Client: The target is a PIN domain nuclease from Capnocytophaga: MILITDANIIFSALLKPKSLIAQIIKEEHKFQFFAPDYLLDEFKVHQKRIEEMSPYTQSEFKEEWKLIRSRIKIVDSSEISNEIIDKSFEVVKDIDEWDIYFVALHFKTGHKIWTGDKELIKGLKAKGYNICITTEELKDKLYKKKE

The starting minibinder is: DKERSREEREAIVEAIEKRLKKYLKRSDLSEEEKEYLDKMLKLIKEFRETGDKEVLKELYKLAESFEGRTTSSRFQIFAIIIMLYINLLLESLN

The predicted pose of the binder on its target:
């Protein structure tokens, strides 16, 4: 199962390393994670703040980021077609401009965006796009095959 | 604190400059697009060297002009993102 991660999912994994979010990223190898290269810019901008809020030393945080980063395939957003960028821009520009490239990656790949951003989910649904998946929904998928 | 804020500002400036350099390598740029991107790159480099808030305000006006003139959704989005980043820089410098 391939998922597009938003920046806040990754930041939550760094802040709460024993959480289900962190476990899914680091240990559930049936999931593959994609993100646009803008994720790396977001990380650099917020890196120090997240490190200070985390339970890690500086060296532990660096190693944790390296591990999480190794689980994410970065897509070069400059290589996404103009047609797909146009579609994403029209859908997302009045919801959240920072999410345009995450939504563009959904239109390119067909994969759901893993997010807890209720405003994004609501805004997309209002436009007829049910393209997000929450951590709660992922939990249900992990355990739905019970007797 | 002041060290964290400086590092955050440097990360924003680096993100802007990196993206500008990447877009300037595209083979599909119009003459007008190239002129805007070149001028923006000069301004962000000038800000990196001087720290002058007025350079950021000039870059904001340029991005606003680019957003209004370009027919490319990619460059409309880019101009919007530049304006958002400049607002973050200006807030951090207050």
């Amino acid at each position: 199962m391939i998922l597009i991660t938003d920046a806040n999912i990754i930041f939550s994994a760094l802040l709460k390393p024993k959480s289900l979010i962190a476990q899914i990223i680091k240990e559930e190898h049936k999931f593959q994670f994609f993100a646009p290269d803008y994720l790396l810019d977001e990380f650099k901008v917020h890196q120090k703040r997240i490190e200070e809020m985390s339970p890690y030393t500086q060296s532990e945080f660096k190693e944790e980021w390296k591990l999480i980063r190794s689980r994410i395939k970065i897509v070069d957003s400059s290589e996404i077609s103009n047609e797909i960028i146009d579609k994403s821009f029209e859908v997302v520009k009045d919801i959240d401009e920072w999410d345009i490239y995450f939504v563009a990656l959904h239109f390119k790949t067909g994969h759901k965006i893993w997010t807890g951003d209720k405003e994004l989910i609501k805004g997309l649904k209002a436009k007829g796009y049910n393209i997000c998946i929450t951590t709660e929904e992922l939990k249900d998928k992990l355990y739905k095959k019970k007797e | 604190d002041k060290e964290r804020s400086r590092e955050e500002r440097e990360a924003i400036v680096e993100a802007i400059e990196k993206r500008l350099k990447k877009y300037l390598k595209r083979s599909d740029l119009s003459e007008e697009e190239k002129e805007y991107l070149d001028k923006m790159l000069k301004l962000i480099k000038e800000f990196r060297e001087t720290g002058d808030k007025e350079v950021l305000k000039e870059l904001y006006k340029l991005a606003e002009s680019f957003e209004g003139r370009t027919t490319s959704s990619r460059f409309q989005i880019f101009a919007i993102i530049i304006m958002l980043y400049i607002n973050l820089l200006l807030e951090s410098l207050n």

Consultant: All the structures and binding effects here come from computation, not measurement.

Client: Does A11E make this a better or a worse binder?

Consultant: A far worse one, by prediction. The binder's Ala11, in helix 1, sits against the target's Lys44 and Val45. Glutamate is probably too large and polar for that spot, though this design has no reliable placement to inspect.

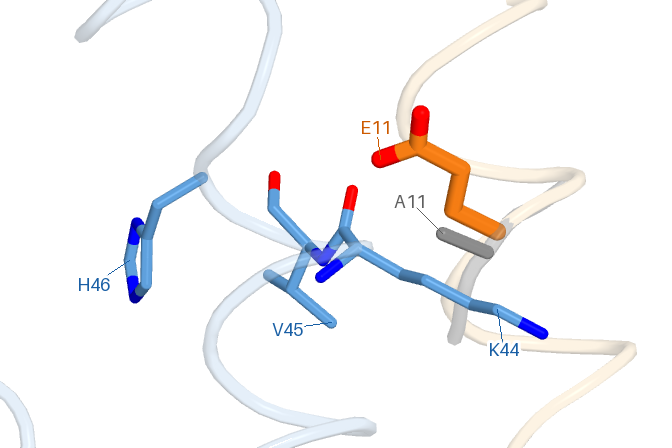
A11E, overlaid on the earlier pose, with the old side chain gray, the new one orange, and target Lys44, Val45 and His46 blue. Here and below, any dashes link polar atoms that lie close in one sampled model; the text counts only contacts that most of the models share.

Client: Is A11S with R74L better, worse or the same as the baseline?

Consultant: Predicted to be far worse. Besides making position 11 polar, it removes Arg74 from helix 4, which hydrogen-bonds to target Asn82 and the backbone of Ser77 and Ile80. No dependable complex emerges, and neither swap can be blamed separately.

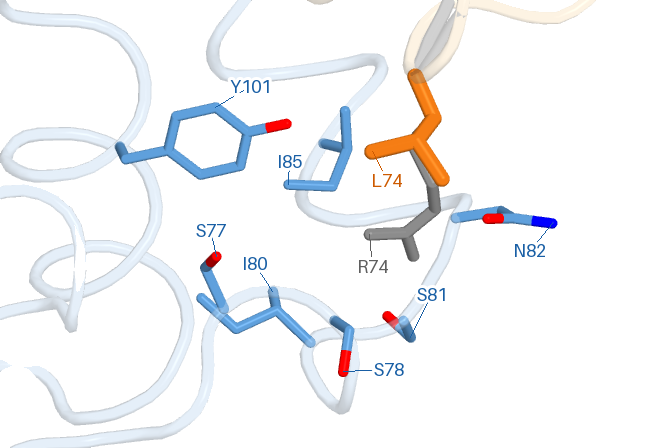
R74L, overlaid on the earlier pose, near target Ser77, Ile80, Asn82 and Ile85.

Client: Does R26E cost us any binding?

Consultant: Yes, predicted binding drops. Arg26, in a binder loop, hydrogen-bonds to the backbone of target Ser78. Glutamate cannot donate such a bond, a plausible cause, although the new pose is uncertain.

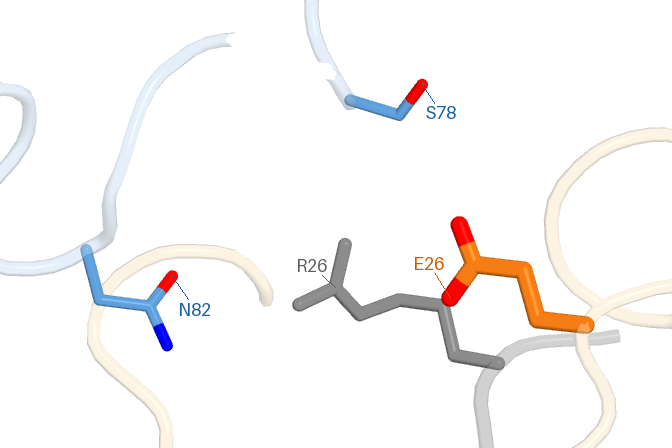
R26E beside target Ser78 and Asn82.

Client: Does the design with E7D and E14K hold on more tightly?

Consultant: Seemingly not; its modelled grip loosens. In helix 1, Glu7 rests against target Lys48, and Glu14 forms a salt bridge with target Lys44. Aspartate reaches less far and lysine could repel Lys44, but paired swaps and an unreliable pose leave the cause open.

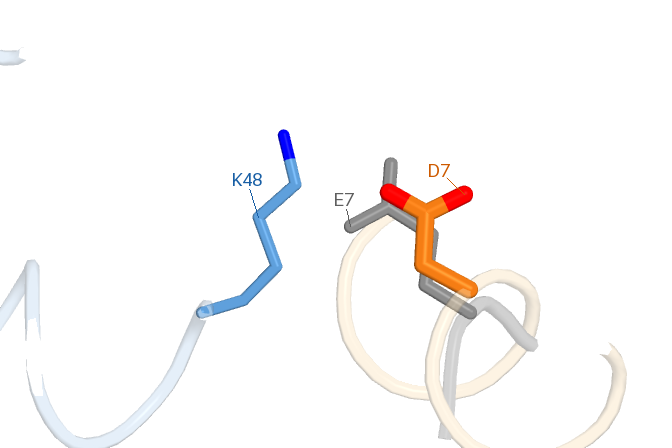
E7D beside target Lys48.

Client: Tell me whether L84K leaves binding better or worse than the baseline.

Consultant: Worse, as computed. Leu84 in helix 4 lies against target Trp98. With lysine the binder sits differently, and the new side chain meets target Asn82, Asp86 and Phe89. Even a salt bridge to Asp86 apparently cannot replace the nonpolar fit against tryptophan.

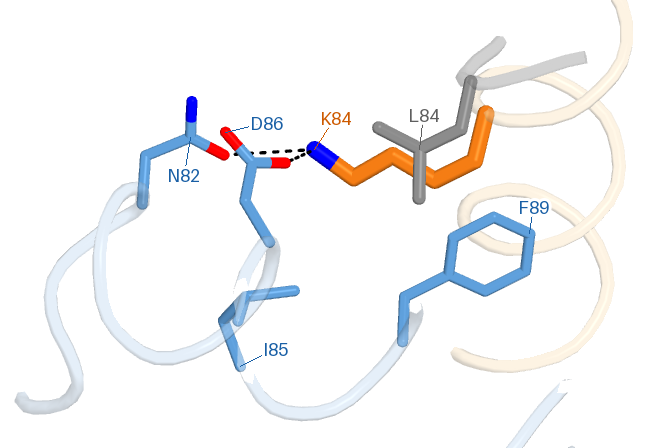
L84K, with the old binder overlaid on the new pose, near target Asn82, Asp86 and Phe89.

Client: Do E10R and E67R together make a better or a worse binder?

Consultant: A far better one, by prediction, and this becomes the baseline. Position 10 in helix 1 has no lasting target contact either way, while Arg67 in helix 3 only grazes target Phe89. Elsewhere, binder Glu7 gains a salt bridge to Lys48 and binder Arg19 a bond to the Asp37 backbone, though Arg74 loses some contacts. Added positive charge may suit this acid-rich site, but the contacts don't explain so large a gain.

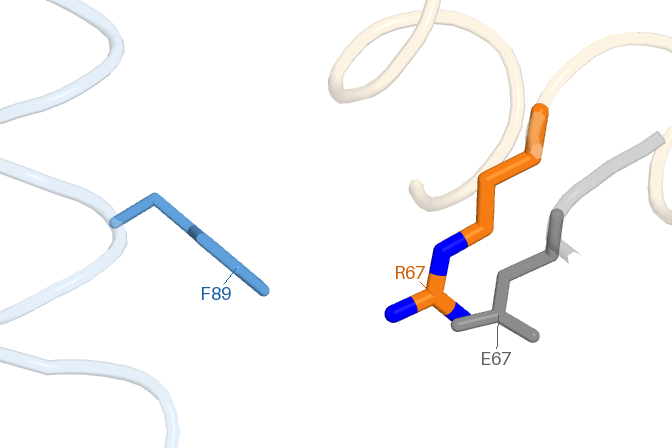
E67R beside target Phe89.

Client: Is K2E better, worse or the same?

Consultant: About the same in predicted binding, so the baseline stays. Neither residue at the start of helix 1 engages the target steadily, and charge there seems to matter little.

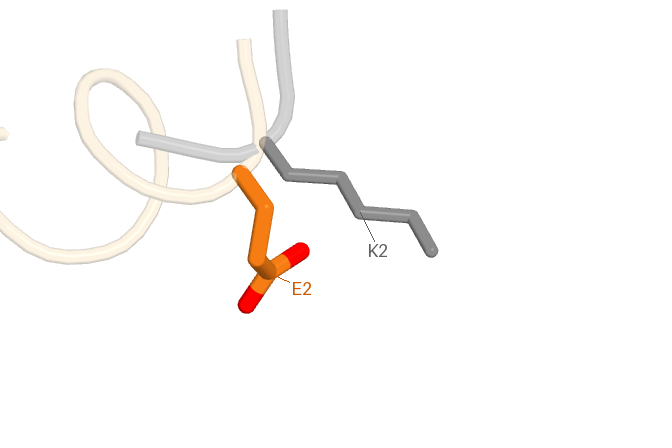
K2E, with no target residue close enough to draw.

Client: Does A11G cost us anything?

Consultant: Yes, a great deal of predicted binding. Glycine only brushes target Lys44 and Val45, where alanine nestles, and the salt bridge to Lys48 shifts from binder Glu7 to Glu3. Glycine may also destabilize the helix. Taken with A11E, this suggests a spot sized for a methyl group.

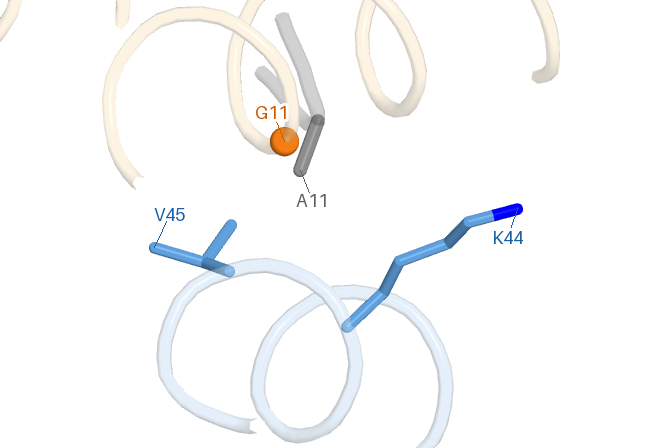
A11G beside target Lys44 and Val45.

Client: Does L62V with R74L grip more tightly?

Consultant: Seemingly not; the computed grip is far looser. Position 62 in helix 3 makes no stable target contact before or after. Baseline Arg74 hydrogen-bonds to the backbone of target Ser78 and Ile80, whereas leucine merely leans on Ser77 and Ser78. Binder Lys18 also loses its salt bridge to Asp41.

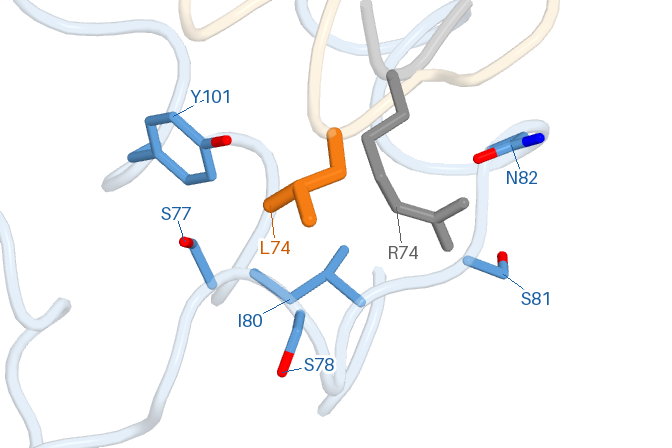
R74L near target Ser77, Ser78, Ile80 and Asn82.

Client: Tell me whether R74L alone leaves binding better or worse.

Consultant: Far worse, in the prediction, so this swap is damaging by itself. Leucine finds no steady partner here, and binder Arg19 loses its bond to the Asp37 backbone. The target's backbone around Ser78 and Ile80 likely needs a long hydrogen-bond donor, which leucine cannot supply.

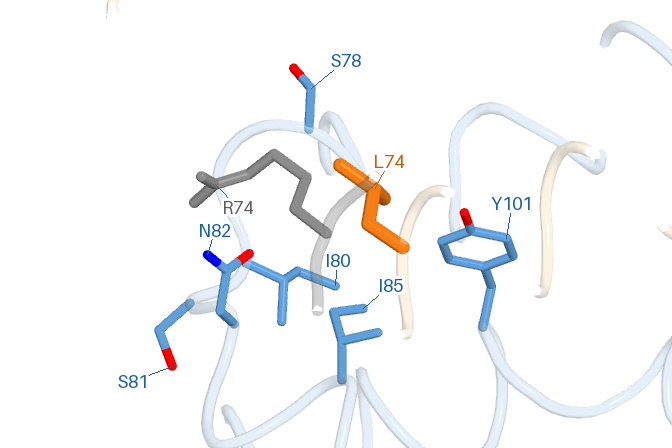
R74L near target Ser78, Ile80, Asn82 and Ile85.

Client: Does A15V give a better or a worse binder?

Consultant: A better one, as modelled, and it joins the baseline. Ala15 in helix 1 touches target Asp41; valine keeps that contact and reaches Lys44 too. Its extra carbons probably fill space between the helices, though other contacts shift as well.

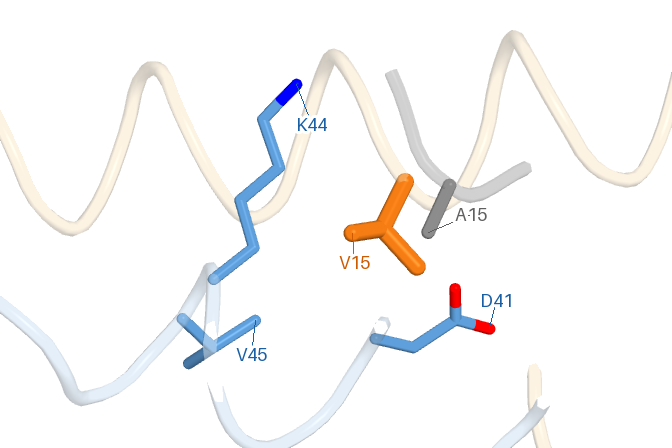
A15V beside target Asp41, Lys44 and Val45.

Client: Is Y85V better, worse or the same as that baseline?

Consultant: Predicted to be far worse. Tyr85 in helix 4 spans target Val45 and Trp98. Valine reaches only Trp98, and the neighboring binder Leu84 loses its hold on that ring. A large side chain seems necessary to fill this space.

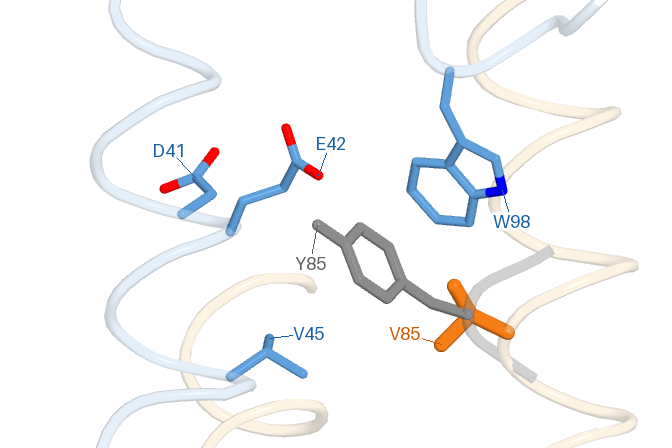
Y85V near target Asp41, Glu42, Val45 and Trp98.

Client: Does E8M cost any binding?

Consultant: No cost; predicted binding holds about level, and the swap isn't kept. Glu8 in helix 1 only skims target Val45 and Arg49. Methionine settles against Val45, but binder Arg4 loses packing against Lys48 and Glu52, perhaps offsetting that gain.

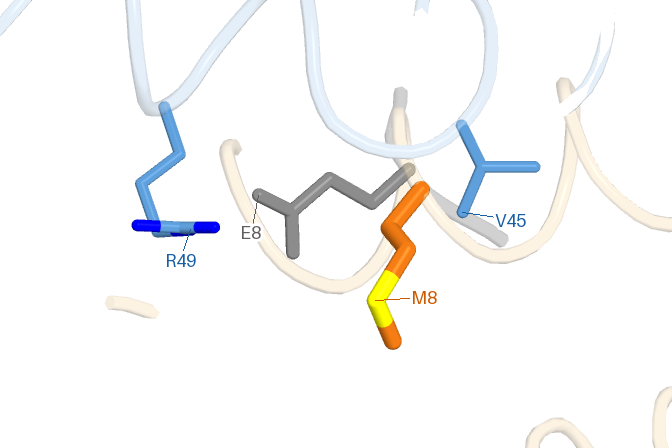
E8M beside target Val45 and Arg49.

Client: Does the R67G design hold on more tightly?

Consultant: Seemingly not; its predicted grip weakens. Binder Arg67 now lightly touches target Glu97, and glycine has no steady contact. Lost charge attraction or a floppier helix 3 could be responsible; so faint a contact explains little.

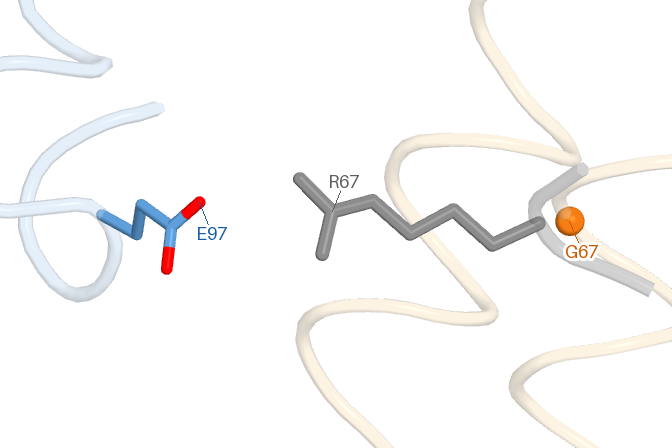
R67G beside target Glu97.

Client: Tell me whether E8F leaves binding better or worse.

Consultant: Better, as computed, making it the new baseline. Phenylalanine lies against target Val45, which glutamate hardly reaches, and binder Arg19 regains its bond to the Asp37 backbone. Methionine also meets Val45, with the same Arg4 losses, so the advantage may come from the ring's broad, rigid shape.

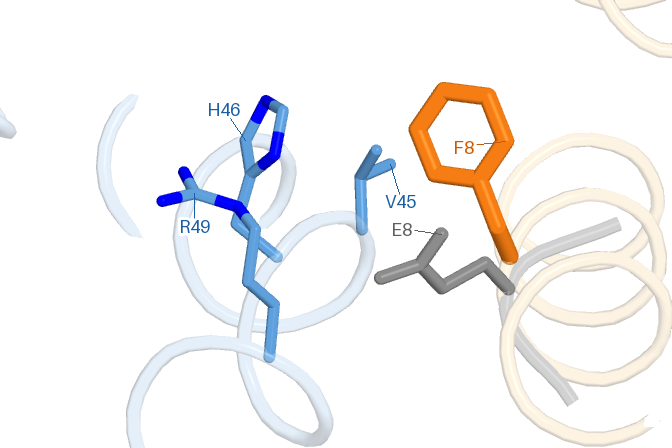
E8F beside target Val45, His46 and Arg49.

Client: Do R74L and Q76M make a better or a worse binder?

Consultant: A worse one, by prediction. In helix 4, Met76 reaches target Phe89, where glutamine has no steady contact. But Leu74 again gives up the bonds to the Ser78 and Ile80 backbone, which probably outweighs any benefit from methionine.

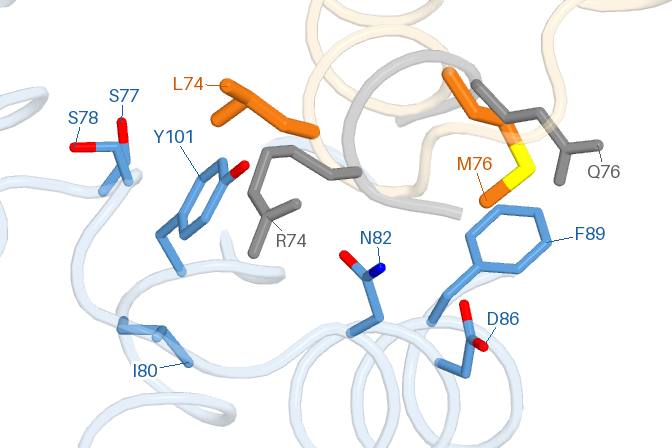
R74L and Q76M near target Ser77, Ser78, Ile80 and Phe89.

Client: Which design is best overall?

Consultant: The one carrying E8F, E10R, A15V and E67R, predicted to bind far better than the start: DKERSREFRRAIVEVIEKRLKKYLKRSDLSEEEKEYLDKMLKLIKEFRETGDKEVLKELYKLAESFRGRTTSSRFQIFAIIIMLYINLLLESLN

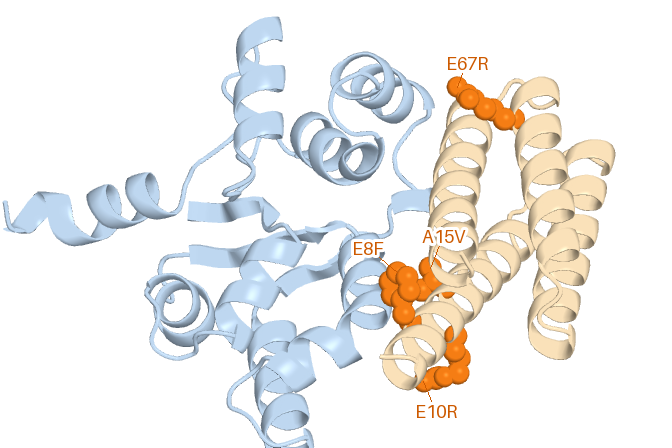
The final complex, with the target pale blue, the binder pale orange, and side chains that differ from the start as orange spheres.

Client: What does this target want from a binder?

Consultant: The predictions favor an interface carried by helices 1 and 4. Along the target's Asp41, Lys44 and Val45, helix 1 does best with nonpolar side chains of particular sizes: an aromatic ring at 8, alanine at 11 and valine at 15. In helix 4, Leu84 and the large Tyr85 cover target Trp98, while isoleucines 77, 80 and 81, untested by swaps, meet a patch including target Tyr38, Phe89 and Tyr101.

Around that core, they favor arginines at binder positions 26 and 74 to bond with the target's backbone. The binder's Lys18, Arg19 and Lys22 pair with the acidic cluster of Asp37, Asp41 and Asp76, and its Glu14 with Lys44. Arginines at 10 and 67 help as a pair, with separate support only for 67.

They argue against glycine at 11 or 67, glutamate at 11 or 26, lysine at 84, shrinking 85 to valine, combining E7D with E14K, and, in every setting tried, leucine at 74.